Designing a minibinder against a PD(D/E)XK endonuclease domain-containing protein

The site on this PD(D/E)XK endonuclease domain-containing protein poses a problem of mixed chemistry. It consists largely of loops around a short stretch of helix, with aspartates and arginines lying among prolines and other nonpolar residues. A binder has to cover the nonpolar surface while accommodating charges of both signs, which are costly to take out of water. All structures and binding effects here are computed estimates that only experiments could confirm.

Target sequence: MAREVRLWEWLRDGLRGVEGLHMRRVENLVSEGDPDVDGCWKGRYFELELKGCDRPARDGRLDFDVRQSQVVWHRRRWKCGGNVWLYVRVGKGRDVRRYLVPGSKTALVKEGVTEETLASMSVLPSDHRPADLLACAVDSTPYR

Starting design, a 78-residue minibinder: NVEEMLSVLSPKELRYYRFYLDYARRRARSARSPAEAEDAIRIGGKLFIDRVAETMARNGYSDEEVYALFREEVLRGR

Folding the sequences together gives this model.
């Protein structure tokens, strides 16, 4: 909840003023599994599900509270060629890491992964800038 | 030359270089047109330059020089 809002604010603030970009946080949705953020940049549409986890469990696995309905939605949208992603924040304070995971791998994240595994699934280094996220999110083709 | 430019980057900045180089190569390979491929290189190059601007300026490189070397490396890997 607070972690997801902080991730959204980081994106929103970091991408403020980008020409040709419209991005919004989706609220009040009726259907289950819908991504929290949608955006369009220069005619290319993308969707992000935002998640956060402060620290791993004792076994080293991260729990992002990913729902099965989100897994189903991401798989369907990805199969159609959609630019759907799981975007996650790990840690808090000065030591926040962020990862962008293809929507095709949302099920694996739901099962619980270590941060090392999460990083290997991410198309971005953990210390990327918001502009790097945008460049990757609008085009899933290289990652299929 | 590219090796000389890369020699002034920190290990962290080299990691960024590898990321943006890989980004540009991947998008250029999947591009549907020469124009789309050039756009991918421009985007990757600008992102790289923005991450290393202070280091490059301190070592006497202009943005144009950095971009030219980056572009050359992208095309060499195709």
């Amino acid at each position: 909840m607070a972690r997801e809002v902080r991730l959204w604010e980081w994106l929103r603030d970091g991408l403020r003023g980008v020409e040709g970009l419209h991005m919004r946080r989706v609220e009040n949705l009726v259907s289950e599994g819908d991504p929290d953020v949608d955006g369009c940049w220069k005619g290319r549409y993308f969707e992000l599900e935002l998640k956060g986890c402060d620290r791993p469990a004792r076994d080293g696995r991260l729990d992002f509270d990913v729902r099965q309905s989100q897994v189903v939605w991401h798989r369907r949208r990805w199969k159609c060629g959609g630019n759907v992603w799981l975007y996650v924040r790990v840690g808090k304070g000065r030591d926040v890491r962020r990862y962008l995971v293809p929507g095709s791998k949302t099920a694996l994240v739901k099962e619980g992964v270590t941060e090392e595994t999460l990083a290997s699934m991410s198309v971005l280094p953990s210390d990327h800038r918001p502009a790097d996220l945008l460049a990757c999110a609008v085009d899933s083709t290289p990652y299929r | 030359n590219v090796e000389e430019m890369l020699s002034v980057l920190s290990p962290k900045e080299l990691r960024y270089y590898r990321f943006y180089l890989d980004y540009a190569r991947r998008r250029a390979r999947s591009a549907r047109s020469p124009a789309e491929a050039e756009d991918a290189i421009r985007i990757g190059g600008k992102l790289f330059i923005d991450r290393v601007a202070e280091t490059m300026a301190r070592n006497g490189y202009s943005d144009e020089e950095v971009y030219a070397l980056f572009r050359e490396e992208v095309l060499r890997g195709r």

In the starting model, the binder's helix 2 lays Arg15, Tyr16, Phe19, Tyr20, Tyr23, Arg26 and Arg27 along the target segment from Leu124 to Pro142. Helix 3 adds Leu47, Asp50 and Arg51 near target Arg129, Ala131 and Asp132, while its Glu36 pairs with target Arg44. Every change below is in the binder.

1. The change p.Phe19Tyr gives a large predicted loss against the starting design. Phe19, on helix 2, rests against target Leu124, Pro125 and Asp132, whereas the tyrosine variant cannot be placed reliably on the target. The added hydroxyl may lack room or a good hydrogen-bond partner here.

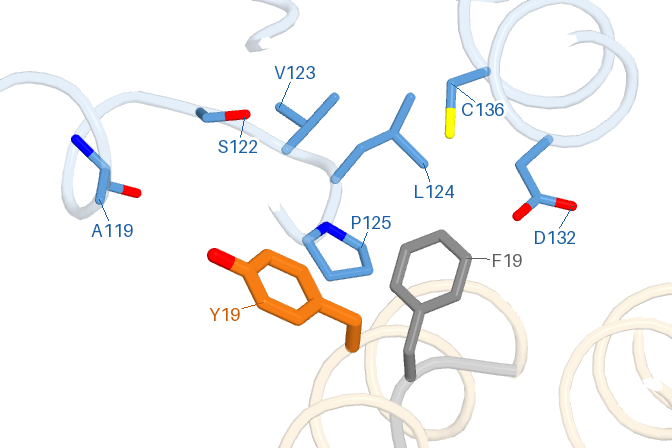
The p.Phe19Tyr site, with the old side chain in gray, the new one in orange and target residues, including Leu124, Pro125 and Asp132, in blue. In every panel, a dashed line is a polar contact in that particular model; the discussion ignores those that don't recur across predictions.

2. With p.Arg26Val, predicted affinity falls sharply. Arg26 reaches from helix 2 to lie against target Pro142 and hydrogen-bond to its backbone. The variant has no dependable binding geometry, but valine is probably too short for that reach, and its side chain cannot donate a hydrogen bond.

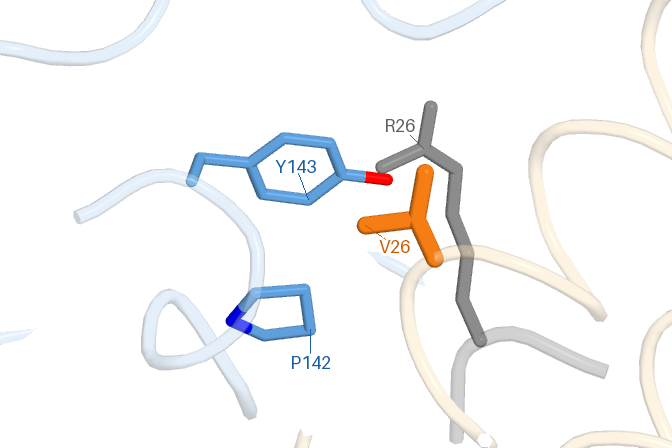
The change p.Arg26Val beside target Pro142 and Tyr143.

3. On helix 3, p.Leu47Tyr is predicted to be strongly deleterious. Leu47 makes a nonpolar contact with target Ala131, and with tyrosine the binder's placement becomes uncertain. A long, rigid phenol may fit poorly against this small residue on the target's helix.

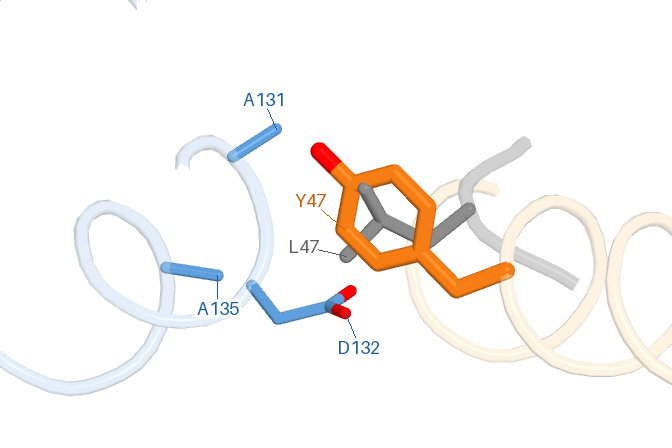
The change p.Leu47Tyr with target Ala131, Asp132 and Ala135.

4. The loop change p.Arg32Lys brings a large predicted loss. Arg32 sits near target Arg44, a pairing of like charges, and lysine keeps the positive charge. No trustworthy complex emerges, and the original contact does not explain the loss.

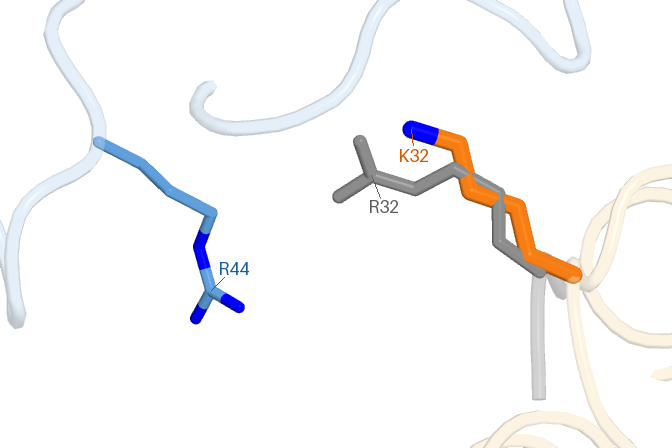
The change p.Arg32Lys near target Arg44.

5. For p.Lys12Ser, on helix 2, predicted affinity falls steeply. Lys12 only grazes target Asp127, and the serine variant has no well-defined bound position. Longer-range attraction to the aspartate could matter, but so faint a contact does not account for the size of the effect.

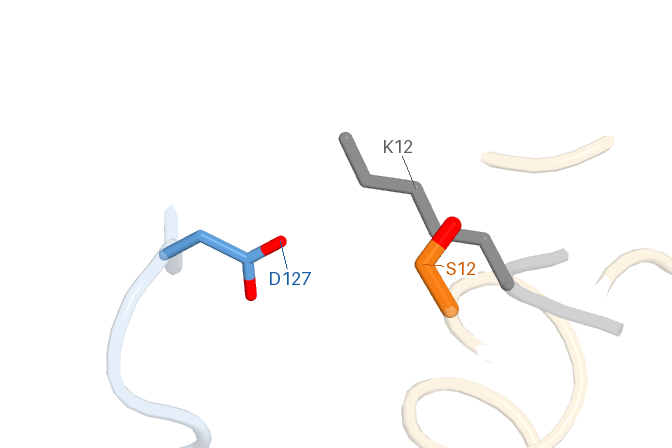
The change p.Lys12Ser near target Asp127.

6. The variant p.Tyr16Met shows a large predicted loss. Tyr16, on helix 2, both lies against target Asp127 and hydrogen-bonds to it. Methionine removes the ring and the hydroxyl together, and this variant, which yields no reliable complex, cannot separate their contributions.

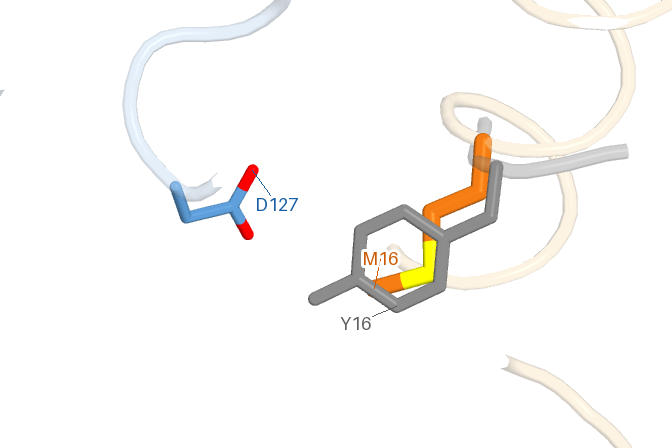
The change p.Tyr16Met beside target Asp127.

7. The change p.Leu47Lys is predicted to be highly deleterious, so the starting design remains the best design so far. A charged side chain replaces the leucine touching target Ala131, and the binding mode becomes unclear. As with tyrosine, the replacement probably suits this spot less well than a compact aliphatic group.

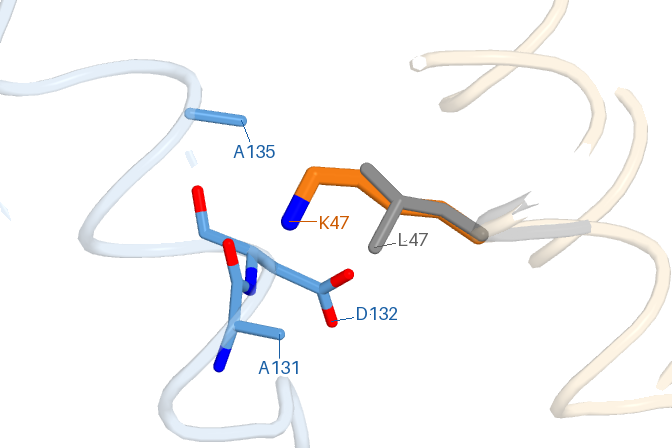
The p.Leu47Lys variant laid onto the earlier design's pose, with target Ala131, Asp132 and Ala135.

8. With p.Arg51Phe, on helix 3, predicted affinity rises. Arg51 forms a salt bridge with target Asp132 but also presses against the like-charged target Arg129. Phenylalanine gives up the salt bridge and keeps the contact with Arg129, suggesting that relief of repulsion, perhaps helped by a cation–π interaction, outweighs the lost pairing. Binder Tyr16 also gains contact with target Pro125 and hydrogen bonds to the backbone of target Asp127 and His128. The change is carried forward.

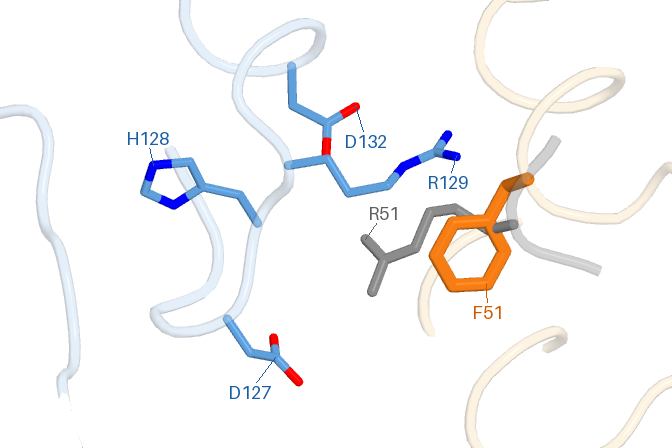
The change p.Arg51Phe with target Asp127, His128, Arg129 and Asp132.

9. Added to the Phe51 design, p.Leu47Phe gives a large predicted loss. Leu47 here touches target Ala131, and its backbone hydrogen-bonds to target Arg129. The variant finds no convincing bound arrangement. Since phenylalanine is nonpolar, polarity alone cannot explain the losses at this position, and size or shape probably matters too.

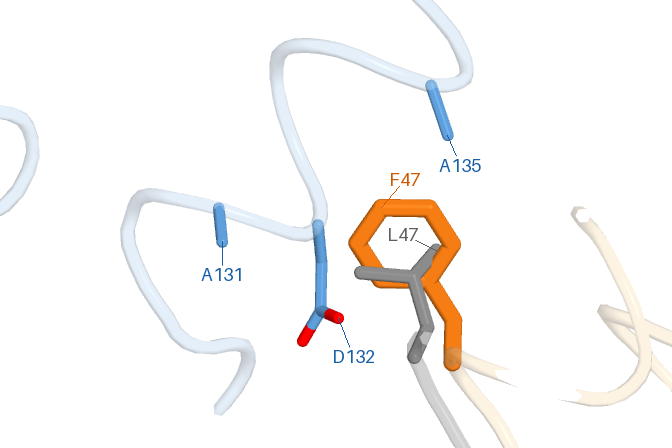
The change p.Leu47Phe with target Ala131, Asp132 and Ala135.

10. The charge reversal p.Arg27Glu is predicted to be strongly deleterious. Arg27, on helix 2, forms a salt bridge with target Asp139 while lying close to target Arg44. Glutamate could in principle favor Arg44, but it would repel Asp139. The variant's own contacts are uncertain, though the result suggests that the aspartate is the more important neighbor.

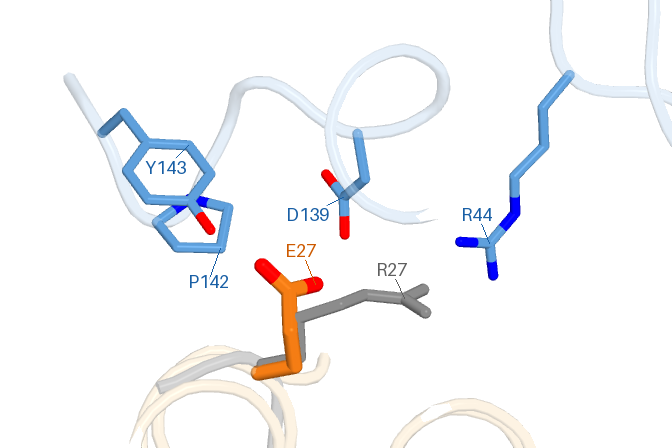
The p.Arg27Glu variant superimposed on the earlier design's pose, with target Arg44, Asp139, Pro142 and Tyr143.

11. With p.Phe51Tyr, predicted affinity falls far below that of the best design so far. Tyrosine still lies against target Arg129, and binder Phe19 even gains contact with target Cys136, so the contacts do not explain the loss. One possibility is that the hydroxyl sheds water without finding a partner.

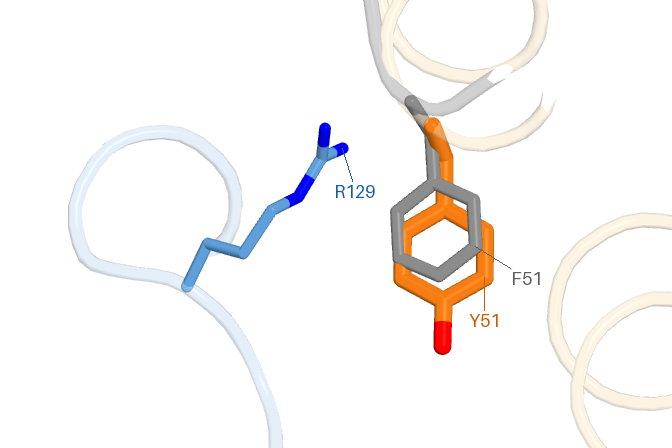
The change p.Phe51Tyr beside target Arg129.

12. The change p.Tyr16Phe yields a predicted gain. In the Phe51 design, Tyr16 sits against target Pro125, Asp127 and His128, hydrogen-bonding to the Asp127 side chain and to the backbone of Asp127 and His128. Phenylalanine loses those bonds but covers the same residues. The ring therefore seems to be the useful part, while the hydroxyl's bonds may not repay the cost of removing it from water. Phe16 joins Phe51 in the best design so far.

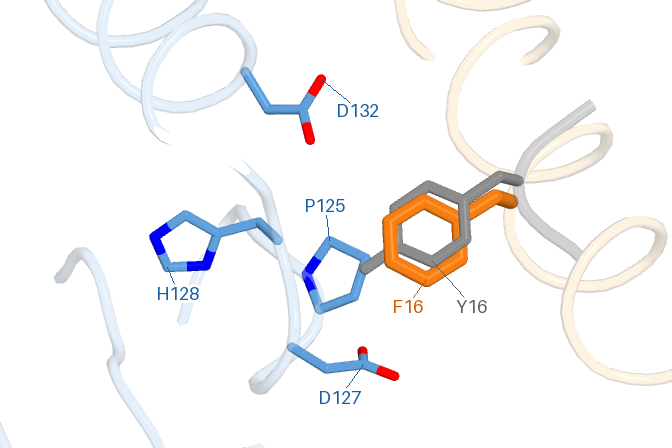
The change p.Tyr16Phe with target Pro125, Asp127, His128 and Asp132.

13. At the same position, p.Phe16Pro causes a large predicted loss. The ring that covers target Pro125, Asp127 and His128 is gone, and no credible complex is obtained. Proline also lacks the backbone NH used in helical hydrogen bonding, so it may distort helix 2.

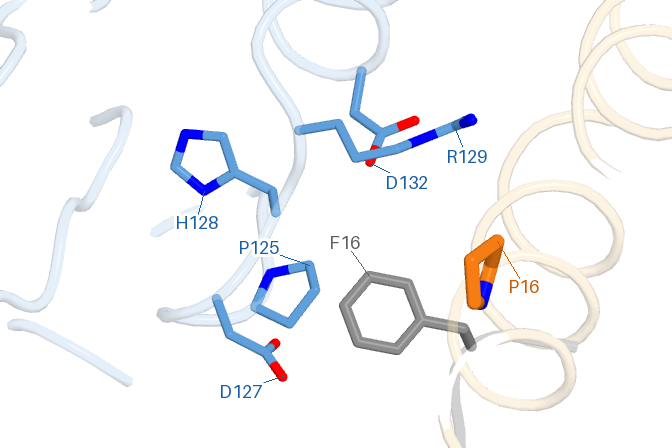
The change p.Phe16Pro with target residues including Pro125, Asp127 and His128.

14. On helix 3, p.Asp50Leu is predicted to be highly deleterious. Asp50 only brushes target Arg129 in the best design so far, whereas leucine contacts target Ala135. The different partner may reflect a shift of the binder, and losing a negative charge near Arg129 could also hurt, but the contacts leave the cause open.

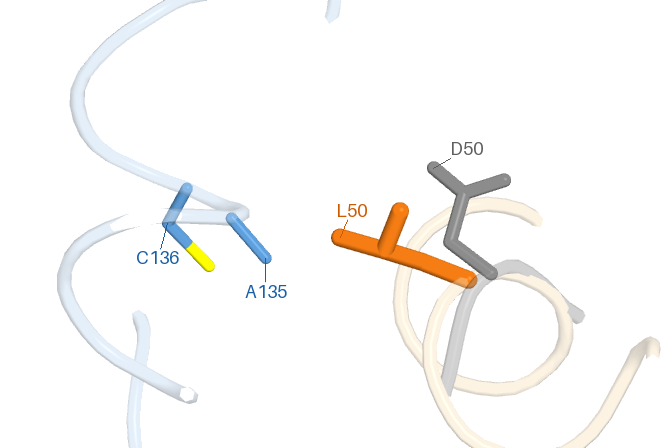
The change p.Asp50Leu, with the old binder laid onto the new pose, beside target Ala135 and Cys136.

15. With p.Phe16Leu, predicted affinity falls sharply. Phenylalanine spans target Pro125, Asp127 and His128, while the leucine variant cannot be positioned with any certainty. Hydrophobicity alone appears insufficient, perhaps because a branched side chain cannot reproduce the flat face of a ring.

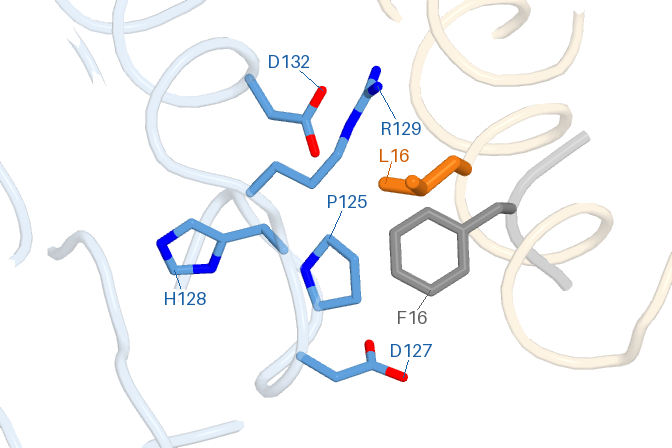
The change p.Phe16Leu with target Pro125, Asp127, His128, Arg129 and Asp132.

16. The helix 2 change p.Tyr20His produces a large predicted loss. Tyr20 hydrogen-bonds to target Asp132 and also rests against it. Histidine keeps a hydrogen bond but loses the packing, which suggests that the larger ring's fit matters and that the bond alone is not enough.

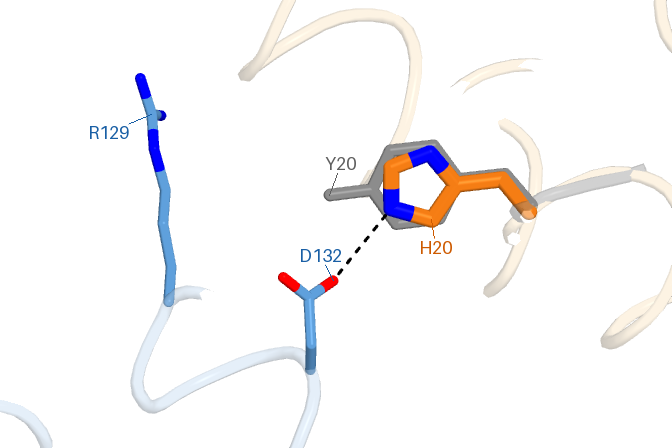
The change p.Tyr20His beside target Arg129 and Asp132.

17. The change p.Phe16Met is predicted to be strongly deleterious. Methionine retains contact with target Pro125 but no longer covers Asp127 or His128, and a new contact between binder Arg27 and target Pro142 does not compensate. Together with the other variants at position 16, this points to a need for a broad aromatic surface.

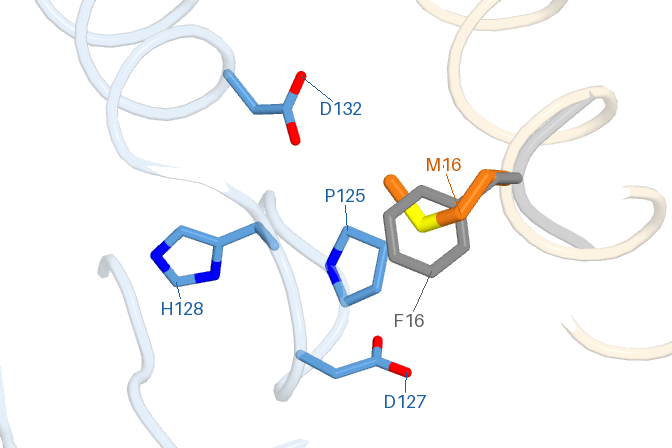
The change p.Phe16Met with target Pro125, Asp127, His128 and Asp132.

The best design overall is p.Tyr16Phe + p.Arg51Phe, which shows a large predicted gain over the start and has a confidently modelled interface.

Final sequence: NVEEMLSVLSPKELRFYRFYLDYARRRARSARSPAEAEDAIRIGGKLFIDFVAETMARNGYSDEEVYALFREEVLRGR

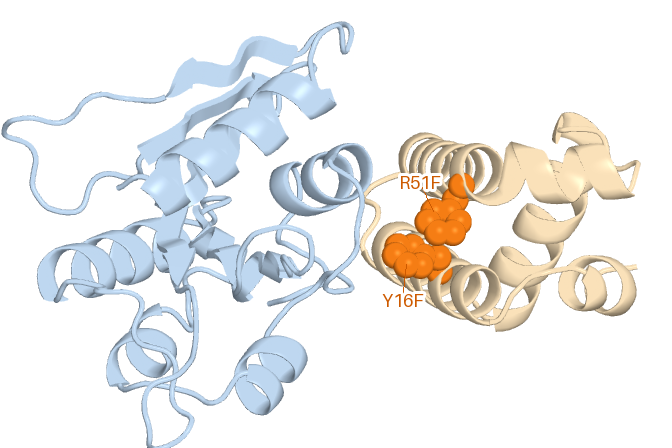
The whole final complex, with the target in pale blue, the binder in pale orange and the side chains changed by p.Tyr16Phe + p.Arg51Phe as orange spheres.

For this target, the predictions favor an aromatic face on helix 2, flanked by arginines. Binder position 16 does best with phenylalanine across target Pro125, Asp127 and His128. Position 19 prefers phenylalanine to tyrosine against target Leu124 and Pro125, and position 20 prefers tyrosine to histidine at target Asp132. Further along, binder Arg26 reaches the backbone of target Pro142, and binder Arg27 pairs with target Asp139. Binder Arg15 pairs with target Asp127, and binder Tyr23 covers target Ala135 and Cys136, though no variant tests either. On helix 3, the favored residues are leucine at 47, against target Ala131, and phenylalanine at 51, against target Arg129.

The predictions argue against hydroxyls on the rings at binder positions 16, 19 and 51, nonaromatic residues at 16, aromatic residues or lysine at 47, and arginine at 51 beside the target's own arginine. They also disfavor shortening Arg26 to valine or reversing the charge of Arg27. The binder's Lys12, Arg32 and Asp50 are best retained on present evidence, although their contacts do not show why. Around the target's Pro125 to Arg129 loop, a well-fitted plain ring is predicted to be worth more than the hydrogen bonds or salt bridge it replaces.